# Nanobody variants against a Spodoptera fatty-acid binding domain protein

The starting design is a 120-residue nanobody (VHH) that lays its CDR3 loop along a strand of the target, a lipocalin/cytosolic fatty-acid binding domain-containing protein from Spodoptera. All structures and binding effects described here are computed, and nothing has been measured.

Target sequence, possibly one domain of the protein: MSFLGKEYKFERQENFEEFVKALGLPAEQTQGYLNYNPTLKYSKDGDTYTVTSVTAQGKKEVSFKSGVAFDETVAGVKVNTTYTVDGDTITQIQKSDDGVLTITRTFSGNEMVVTLKTNKWDGVATRYYKA

Starting nanobody: QVQLVESGGGLVQAGGSLRLSCAASGFTDDDYIMNWFRRAPGKEREFVAAIRLSDDSTFYTDSVQGRFTISRDHAKNTVSLQMNSLRPEDTAVYYCAALPVYKSAKIIYWGQGTRVTVSA

Folding the sequences together gives this model.
């Protein structure tokens, strides 16, 4: 898998503000999403993947197995999360009482392209990262 | 969301003491395990001590057992590491970490670290 060990830095986005506003979250949580521009790194040990997110405020690590759901709290909302890794594509599905978010990360060369969709909005948001 | 700020590091002679503090914010209503980890120059991060916030149970790595005490202040939402009888081998950057207790996944929030130097 070509993406392991590379540090992906946020570069630009399309339609992300519209996507976040469509989620209908309180203003504080909405601003949290809009200001989230981490450096991301993926690693693997056995069948366990770890994503490391680095911001000015600190570092977050999430360890998961492909296809295995877990509960978490994201931006104050309780969600059930599943990551599925298939080649150079990682699909993350977050289910909550209010809706479903589908986040697809596609890795090619030194680029990671993230598409974001929700059942609450007809559009697609895109975020671009480069290693 | 979860933010951790360590303080209390410094330079101390062997046999001395330091108290590290970790100010925490942004916690959810989940249970958390609060940890101290350390990274010595050129080495991997290693576990030092932990406290589970739901029942105050504590855990220590063998090399610090009896010398270090992890505790928390319920009123101030802080976690502390009292380090006594310090040795040069305790020289490291010490990190506070918060681990929400979830099934099937491990999530870790890290602070920026505070440096501890123990001189011979």
């Amino acid at each position: 898998m070509s993406f392991l060990g590379k540090e992906y830095k946020f570069e630009r986005q399309e339609n992300f503000e519209e996507f976040v506003k469509a989620l209908g979250l309180p203003a504080e949580q909405t601003q949290g999403y809009l200001n989230y521009n981490p450096t991301l790194k993926y690693s693997k040990d056995g069948d366990t993947y770890t994503v490391t997110s680095v911001t000015a405020q600190g570092k977050k690590e999430v360890s998961f197995k492909s296809g295995v759901a877990f509960d978490e709290t994201v931006a104050g909302v309780k969600v059930n999360t599943t990551y599925t890794v298939d080649g150079d594509t990682i699909t993350q599905i977050q289910k909550s009482d209010d809706g479903v978010l589908t986040i697809t990360r596609t890795f090619s060369g030194n680029e990671m392209v993230v598409t974001l969709k929700t059942n609450k909005w007809d559009g697609v948001a895109t975020r671009y990262y480069k290693a | 969301q979860v933010q951790l700020v360590e303080s209390g590091g410094g330079l101390v002679q062997a046999g001395g003491s330091l108290r590290l503090s970790c100010a925490a914010s942004g916690f959810t209503d989940d249970d958390y395990i609060m940890n101290w980890f350390r990274r010595a120059p050129g080495k991997e991060r290693e576990f030092v001590a932990a406290i589970r916030l739901s029942d105050d149970s504590t855990f220590y790595t063998d090399s610090v057992q009896g010398r270090f005490t992890i505790s928390r202040d319920h009123a101030k939402n802080t976690v502390s590491l009292q380090m006594n009888s310090l040795r040069p081998e305790d020289t490291a950057v010490y990190y506070c970490a918060a681990l929400p207790v979830y099934k099937s996944a491990k999530i870790i929030y890290w602070g920026q670290g505070t440096r501890v130097t123990v001189s011979a």

Numbering is sequential along each chain and follows no antibody scheme. The binder's Lys106, Ile108 and framework Trp110 pair backbone to backbone with target Ser63, Glu61 and Lys59, respectively. Alongside, binder Ala105 rests on target Phe70, and Ile107 lies against target Lys60, Val62 and Glu72. CDR1 meets a second patch, where its Asp29 and Asp30 form salt bridges with target Lys78. Each step alters the baseline, the best design so far.

Step 1. Y102N replaces a CDR3 tyrosine that lies against target Asp71 and Glu72 and hydrogen bonds to the backbone of Thr73. Predicted affinity is about the same, and the baseline stays. Asn102 makes no lasting contact, and binder Asp30 loses its salt bridge to target Lys78, which suggests that these interactions contribute little here.

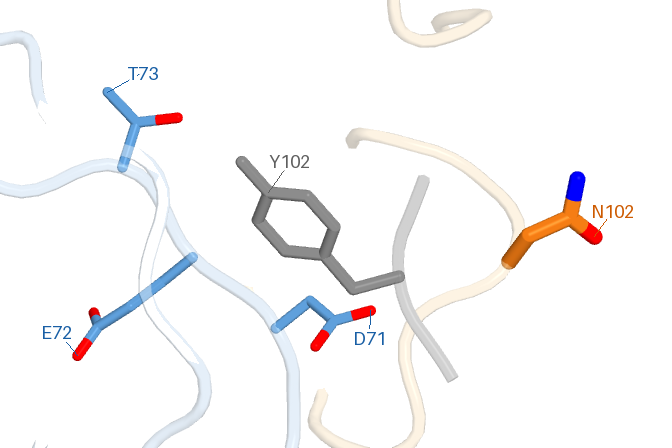
Y102N beside target Asp71, Glu72 and Thr73, with the old side chain gray, the new one orange and target residues blue. These views use one predicted model apiece and draw its polar contacts as dashes; the text goes by what most predictions agree on, which may be fewer bonds.

Step 2. A105E and K106R change the alanine on target Phe70 and the lysine whose backbone pairs with target Ser63. The variant is a far poorer predicted binder and is dropped. It has no reliable modelled position on the target. A carboxylate against an aromatic face is a plausible cause, although neither substitution is tested alone here.

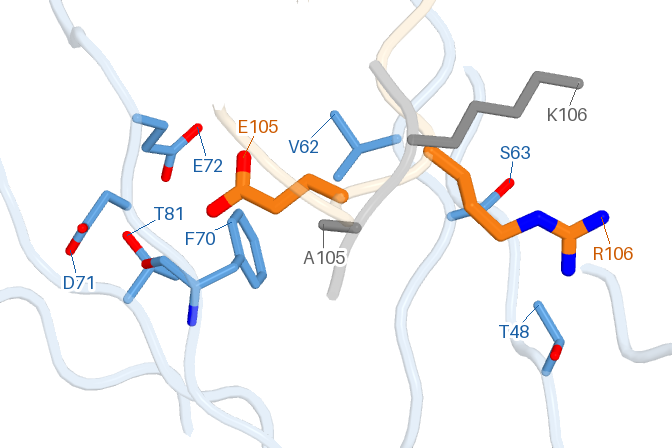
A105E and K106R, laid onto the baseline pose near target Val62, Ser63 and Phe70.

Step 3. I108D and Y109Q alter an isoleucine that pairs with the backbone of target Glu61 and a tyrosine that leans on target Lys60. Together they are predicted to diminish binding greatly, and neither is kept. No dependable pose emerges. Aspartate may be repelled by Glu61, and giving up two residues that favor strands may loosen the pairing.

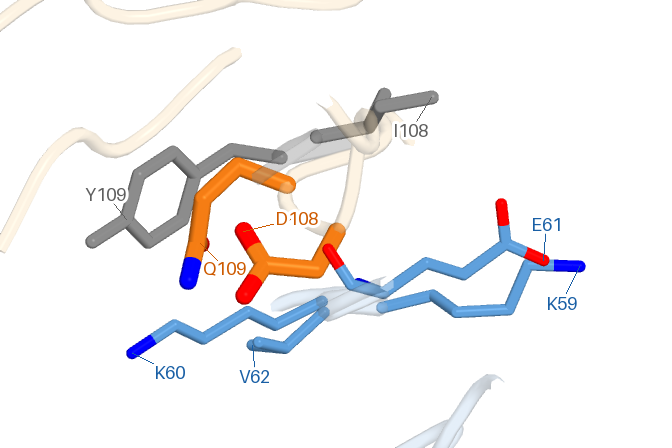
I108D and Y109Q, overlaid on the baseline pose beside target Lys59, Lys60, Glu61 and Val62.

Step 4. Y102H, K106G, I108R and Y109F arrive together. The old tyrosines touch the target at Asp71 to Thr73 and at Lys60, while Lys106 and Ile108 bond to its backbone at Ser63 and Glu61. Predicted affinity is much lower, so the baseline holds. The variant cannot be placed with confidence. A flexible glycine within the paired strand could be costly, but any of the four may contribute.

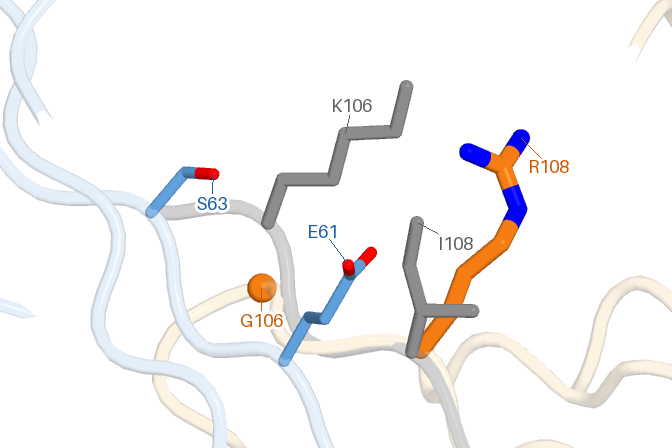
I108R and K106G, placed on the baseline pose with target Glu61 and Ser63.

Step 5. S57R puts a long, positive side chain in CDR2, where the serine has no regular contact with the target. It is expected to hurt badly and is set aside. The bound arrangement becomes uncertain, a result that the contacts do not explain.

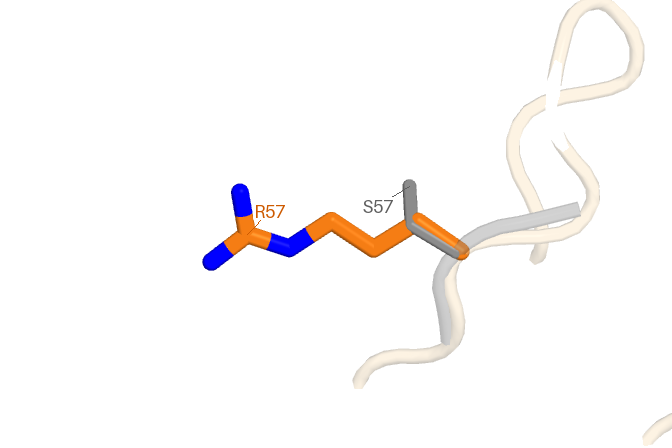
S57R on the baseline pose, with no target residue near enough to draw.

Step 6. P100Q replaces a CDR3 proline that makes no steady contact with the target. The result is a better predicted binder and becomes the baseline. Gln100 makes none either, but binder Tyr102 now reaches target Phe70, and Ser104 reaches target Val68. The salt bridges from binder Asp29 and Asp30 to target Lys78, and from binder Arg45 to target Glu61, disappear. Removing proline's backbone constraint may let the loop settle onto the hydrophobic patch.

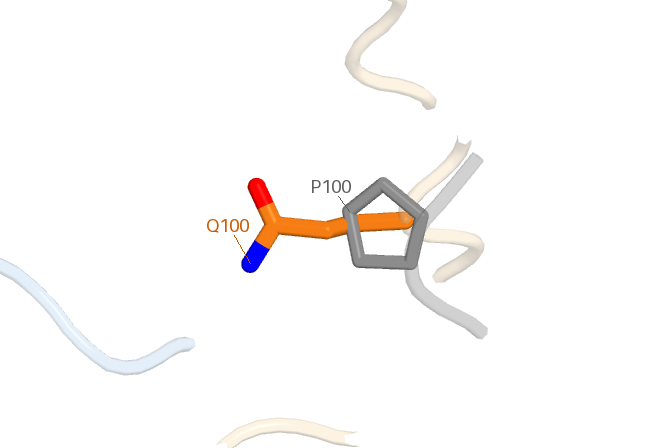
P100Q, with no target residue within drawing range.

Step 7. S104W puts a large aromatic ring in place of the small serine lying against target Val68. Predicted affinity is lower, and serine stays. Trp104 touches the same valine and finds no further partner, so its bulk probably burdens the loop for no return.

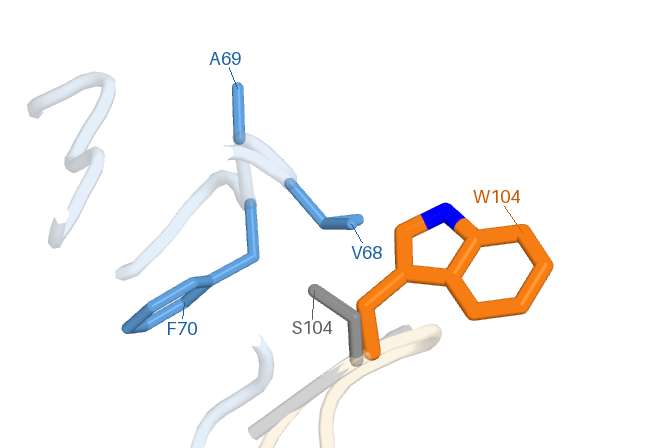
S104W next to target Val68, Ala69 and Phe70.

Step 8. T28Q changes a CDR1 threonine that only grazes target Gly76, and K106F changes the lysine paired with target Ser63. The combination is predicted to diminish binding sharply and is discarded. With no trustworthy pose to inspect, the cause is unclear and cannot be assigned to either substitution.

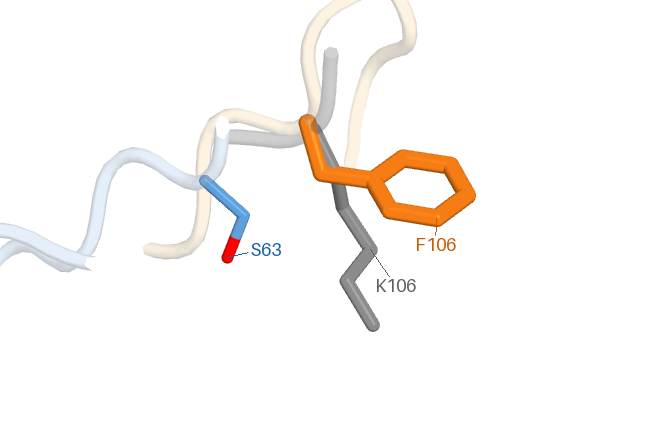
K106F, superimposed on the baseline pose beside target Ser63.

Step 9. S104R exchanges the serine on target Val68 for arginine. This is a poorer predicted binder, leaving the baseline unchanged. Arg104 keeps the valine contact and even adds a hydrogen bond to the backbone of target Ala69. Taken with the tryptophan result, this suggests that large side chains suit the position poorly, whether aromatic or charged.

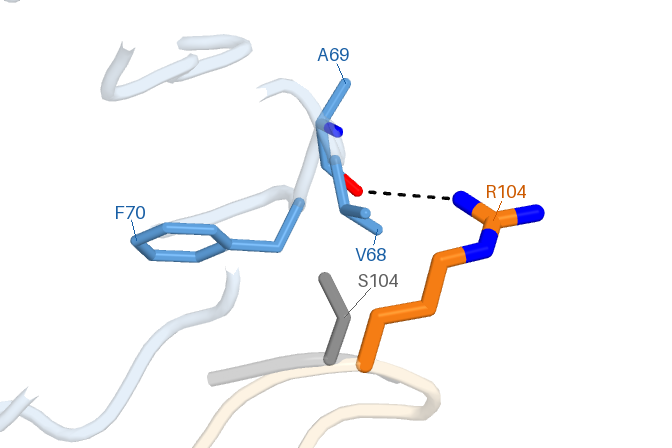
S104R next to target Val68, Ala69 and Phe70.

Step 10. D30S removes an aspartate that hydrogen bonds to target Thr73, while A105V enlarges the alanine on target Phe70. The pair is expected to hurt and is not carried forward. Ser30 has no consistent contact, whereas Val105 touches both Phe64 and Phe70 of the target. The lost hydrogen bond, crowding by the branched valine, or both may outweigh the added packing.

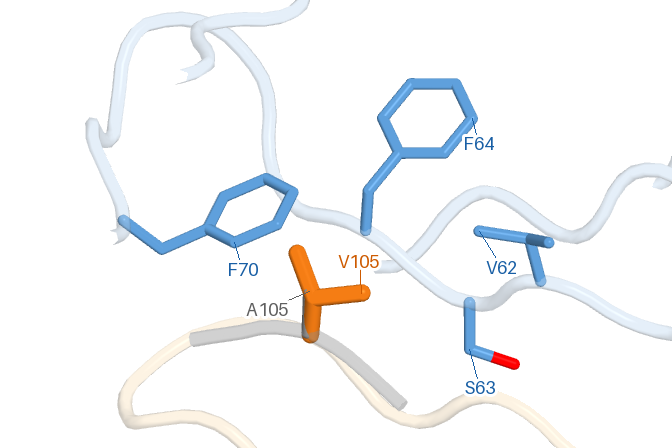
A105V among target Val62, Ser63, Phe64 and Phe70.

Step 11. S57R, V101D, S104G and K106R are combined. Ser57 and Val101 have no stable target contacts, Ser104 touches target Val68, and Lys106 pairs with target Ser63. Predicted affinity is higher, and all four enter the baseline. Gly104 forms a new backbone hydrogen bond with target Lys65, Arg106 preserves the Ser63 pairing, and Arg57 and Asp101 find no regular partner. Glycine's flexibility may let the pairing extend, which fits the results for larger residues at 104, but its share is not isolated. S57R, very damaging alone in step 5, is tolerated here for reasons the contacts do not reveal.

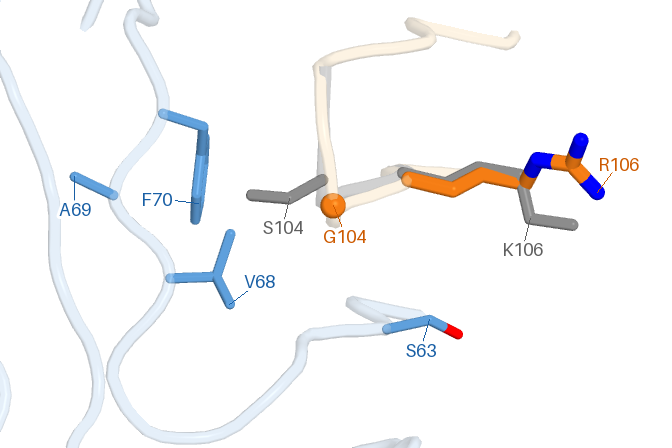
S104G and K106R with target Ser63, Val68, Ala69 and Phe70.

Step 12. T28Y and Y102R replace a threonine now resting on target Thr73 and a tyrosine lying across target Phe70, Asp71 and Glu72. They are predicted to boost binding, and both join the baseline. Tyr28 covers target Thr73, Ala75 and Gly76, while Arg102 keeps the Phe70 contact and hydrogen bonds to the backbone of Asp71. Binder Asp29 gains a hydrogen bond to target Thr73, and Ile107 leaves target Lys60. Broader CDR1 packing and the new hydrogen bonds could each contribute.

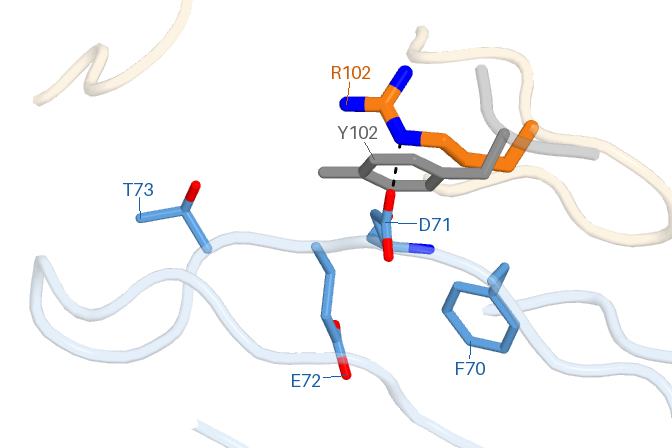
Y102R beside target Phe70, Asp71, Glu72 and Thr73.

Step 13. I107H puts an imidazole ring where isoleucine sits against target Val62. Predicted affinity is far lower, and isoleucine is retained. His107 touches target Lys60, Val62 and Phe70 and hydrogen bonds to Glu72, but binder Arg102 loses Phe70 and Gly104 loses its bond to target Lys65. Despite its extra contacts, the polar ring probably fits this hydrophobic spot badly and displaces the neighboring loop.

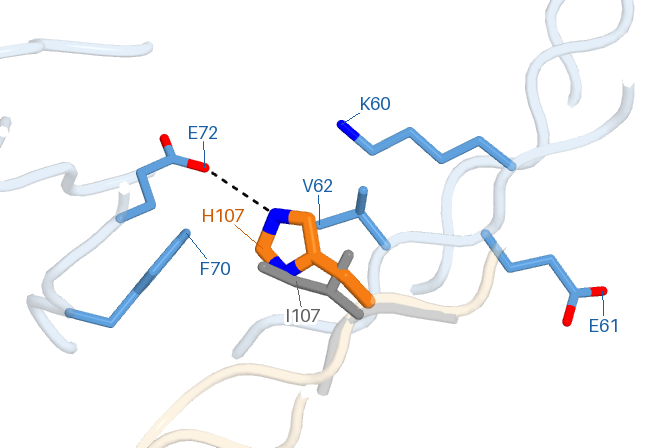
I107H among target Lys60, Glu61, Val62, Phe70 and Glu72.

Step 14. Y28I, D29T, I108R and Y109E span both patches. Tyr28 covers target Thr73, Ala75 and Gly76, and Asp29 bonds to target Thr73 and again bridges to Lys78. Ile108 pairs with target Glu61, and Tyr109 leans on target Lys60. The set is expected to hurt, so the baseline stands. Arg108 and Glu109 maintain their strand contacts, but Ile28 loses hold and Thr29 only brushes Thr73. Binder Trp110 stops packing against Glu61, while Gln3, Phe27 and Ile107 pick up target Gln57, Gly76 and Phe70, respectively. The weakened CDR1 patch is a likely contributor.

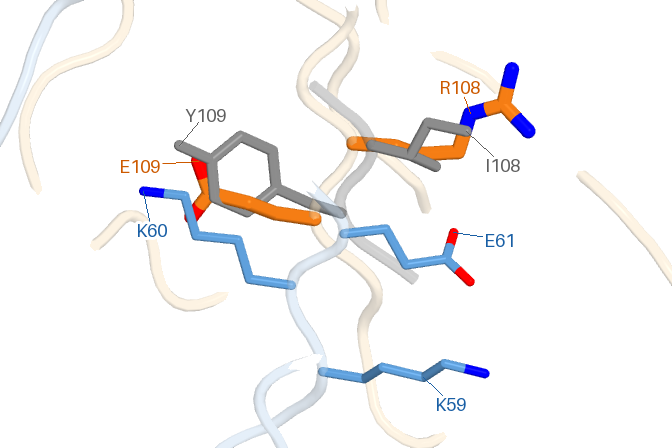
I108R and Y109E along target Lys59, Lys60 and Glu61.

Step 15. Y28F takes the hydroxyl off the tyrosine covering target Thr73, Ala75 and Gly76, and A105V adds bulk to the alanine on target Phe70. This much poorer predicted binder is not kept. Phe28 makes no sustained contact, and Val105 stays on Phe70 while binder Arg102 loses it. Gly104 also loses its bond to target Lys65, and new contacts from binder Gln3, Phe27 and Tyr109 apparently do not compensate. Both variants containing Val105 fare worse, which hints at limited room, though each carries a CDR1 substitution too.

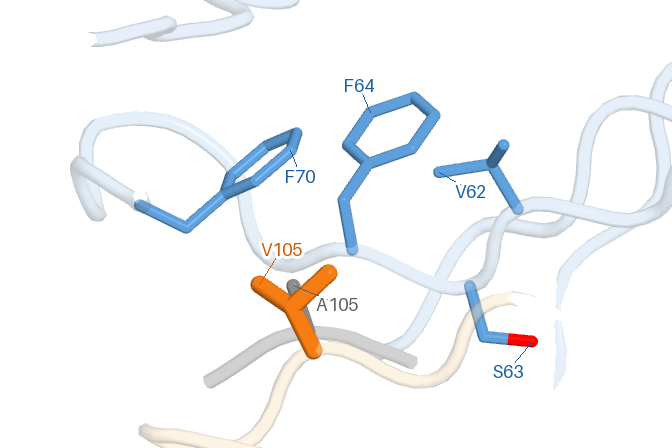
A105V with target Val62, Ser63, Phe64 and Phe70.

Step 16. D29N, R102K, R106F and Y109G are made together. On the target, the old aspartate engages Thr73 and Lys78, the first arginine Phe70 and Asp71, the second Ser63, and the tyrosine Lys60. The four are predicted to diminish binding severely, and none is adopted. No convincing pose is found. The lost charge at 29 and glycine in the strand are possible causes, as is Phe106, shared with step 8.

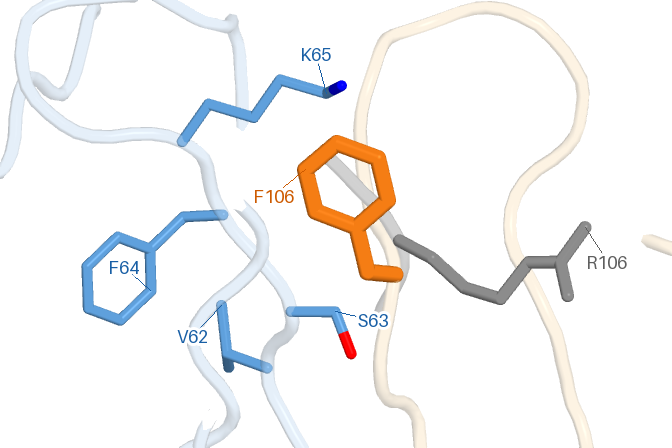
R106F, set onto the baseline pose near target Val62, Ser63, Phe64 and Lys65.

Step 17. R106K restores lysine at the position paired with target Ser63. Predicted affinity is essentially unchanged, and the baseline keeps arginine. The Ser63 pairing persists, as suits a bond made through the backbone. Binder Gln3 gains contact with target Gln57 while Gly104 loses its bond to target Lys65, so that bond alone is unlikely to explain step 11.

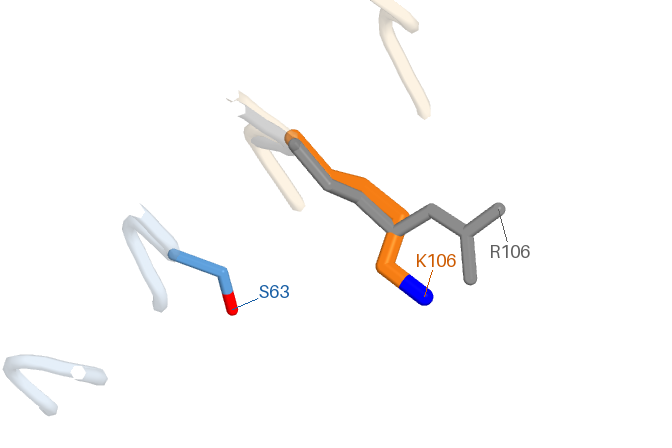
R106K beside target Ser63.

The best design overall is the baseline set in step 12, a far better predicted binder than the start, with a confidently modelled interface. It carries T28Y, S57R, P100Q, V101D, Y102R, S104G and K106R.

Final nanobody: QVQLVESGGGLVQAGGSLRLSCAASGFYDDDYIMNWFRRAPGKEREFVAAIRLSDDRTFYTDSVQGRFTISRDHAKNTVSLQMNSLRPEDTAVYYCAALQDRKGARIIYWGQGTRVTVSA

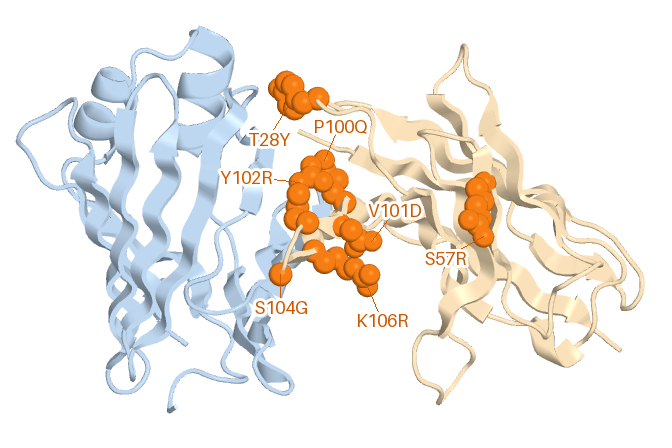
The final complex, with the target pale blue, the binder pale orange and side chains that differ from the start as orange spheres.

The predictions favor a binder that pairs its backbone with target Lys59, Glu61 and Ser63 through positions 110, 108 and 106. They prefer alanine at 105 against target Phe70 and hydrophobic isoleucine at 107 against target Val62, with either arginine or lysine at 106. Ile108 and Tyr109 are best retained, though they are only changed in groups, and Trp110 is never varied. Earlier in CDR3, the favored combination is glutamine over proline at 100, glycine at 104 and arginine at 102 reaching the backbone of target Asp71. In CDR1 it is tyrosine at 28 over target Thr73, Ala75 and Gly76, with aspartate at 29 facing target Lys78.

The predictions disfavor bulk at 104 and histidine at 107. Less certainly, because the evidence comes from combined substitutions, they also disfavor larger residues at 105, phenylalanine at 106, and glycine or acidic residues within 106 to 109. Added contacts do not by themselves raise predicted affinity, so each substitution is best judged by how the whole loop sits afterward.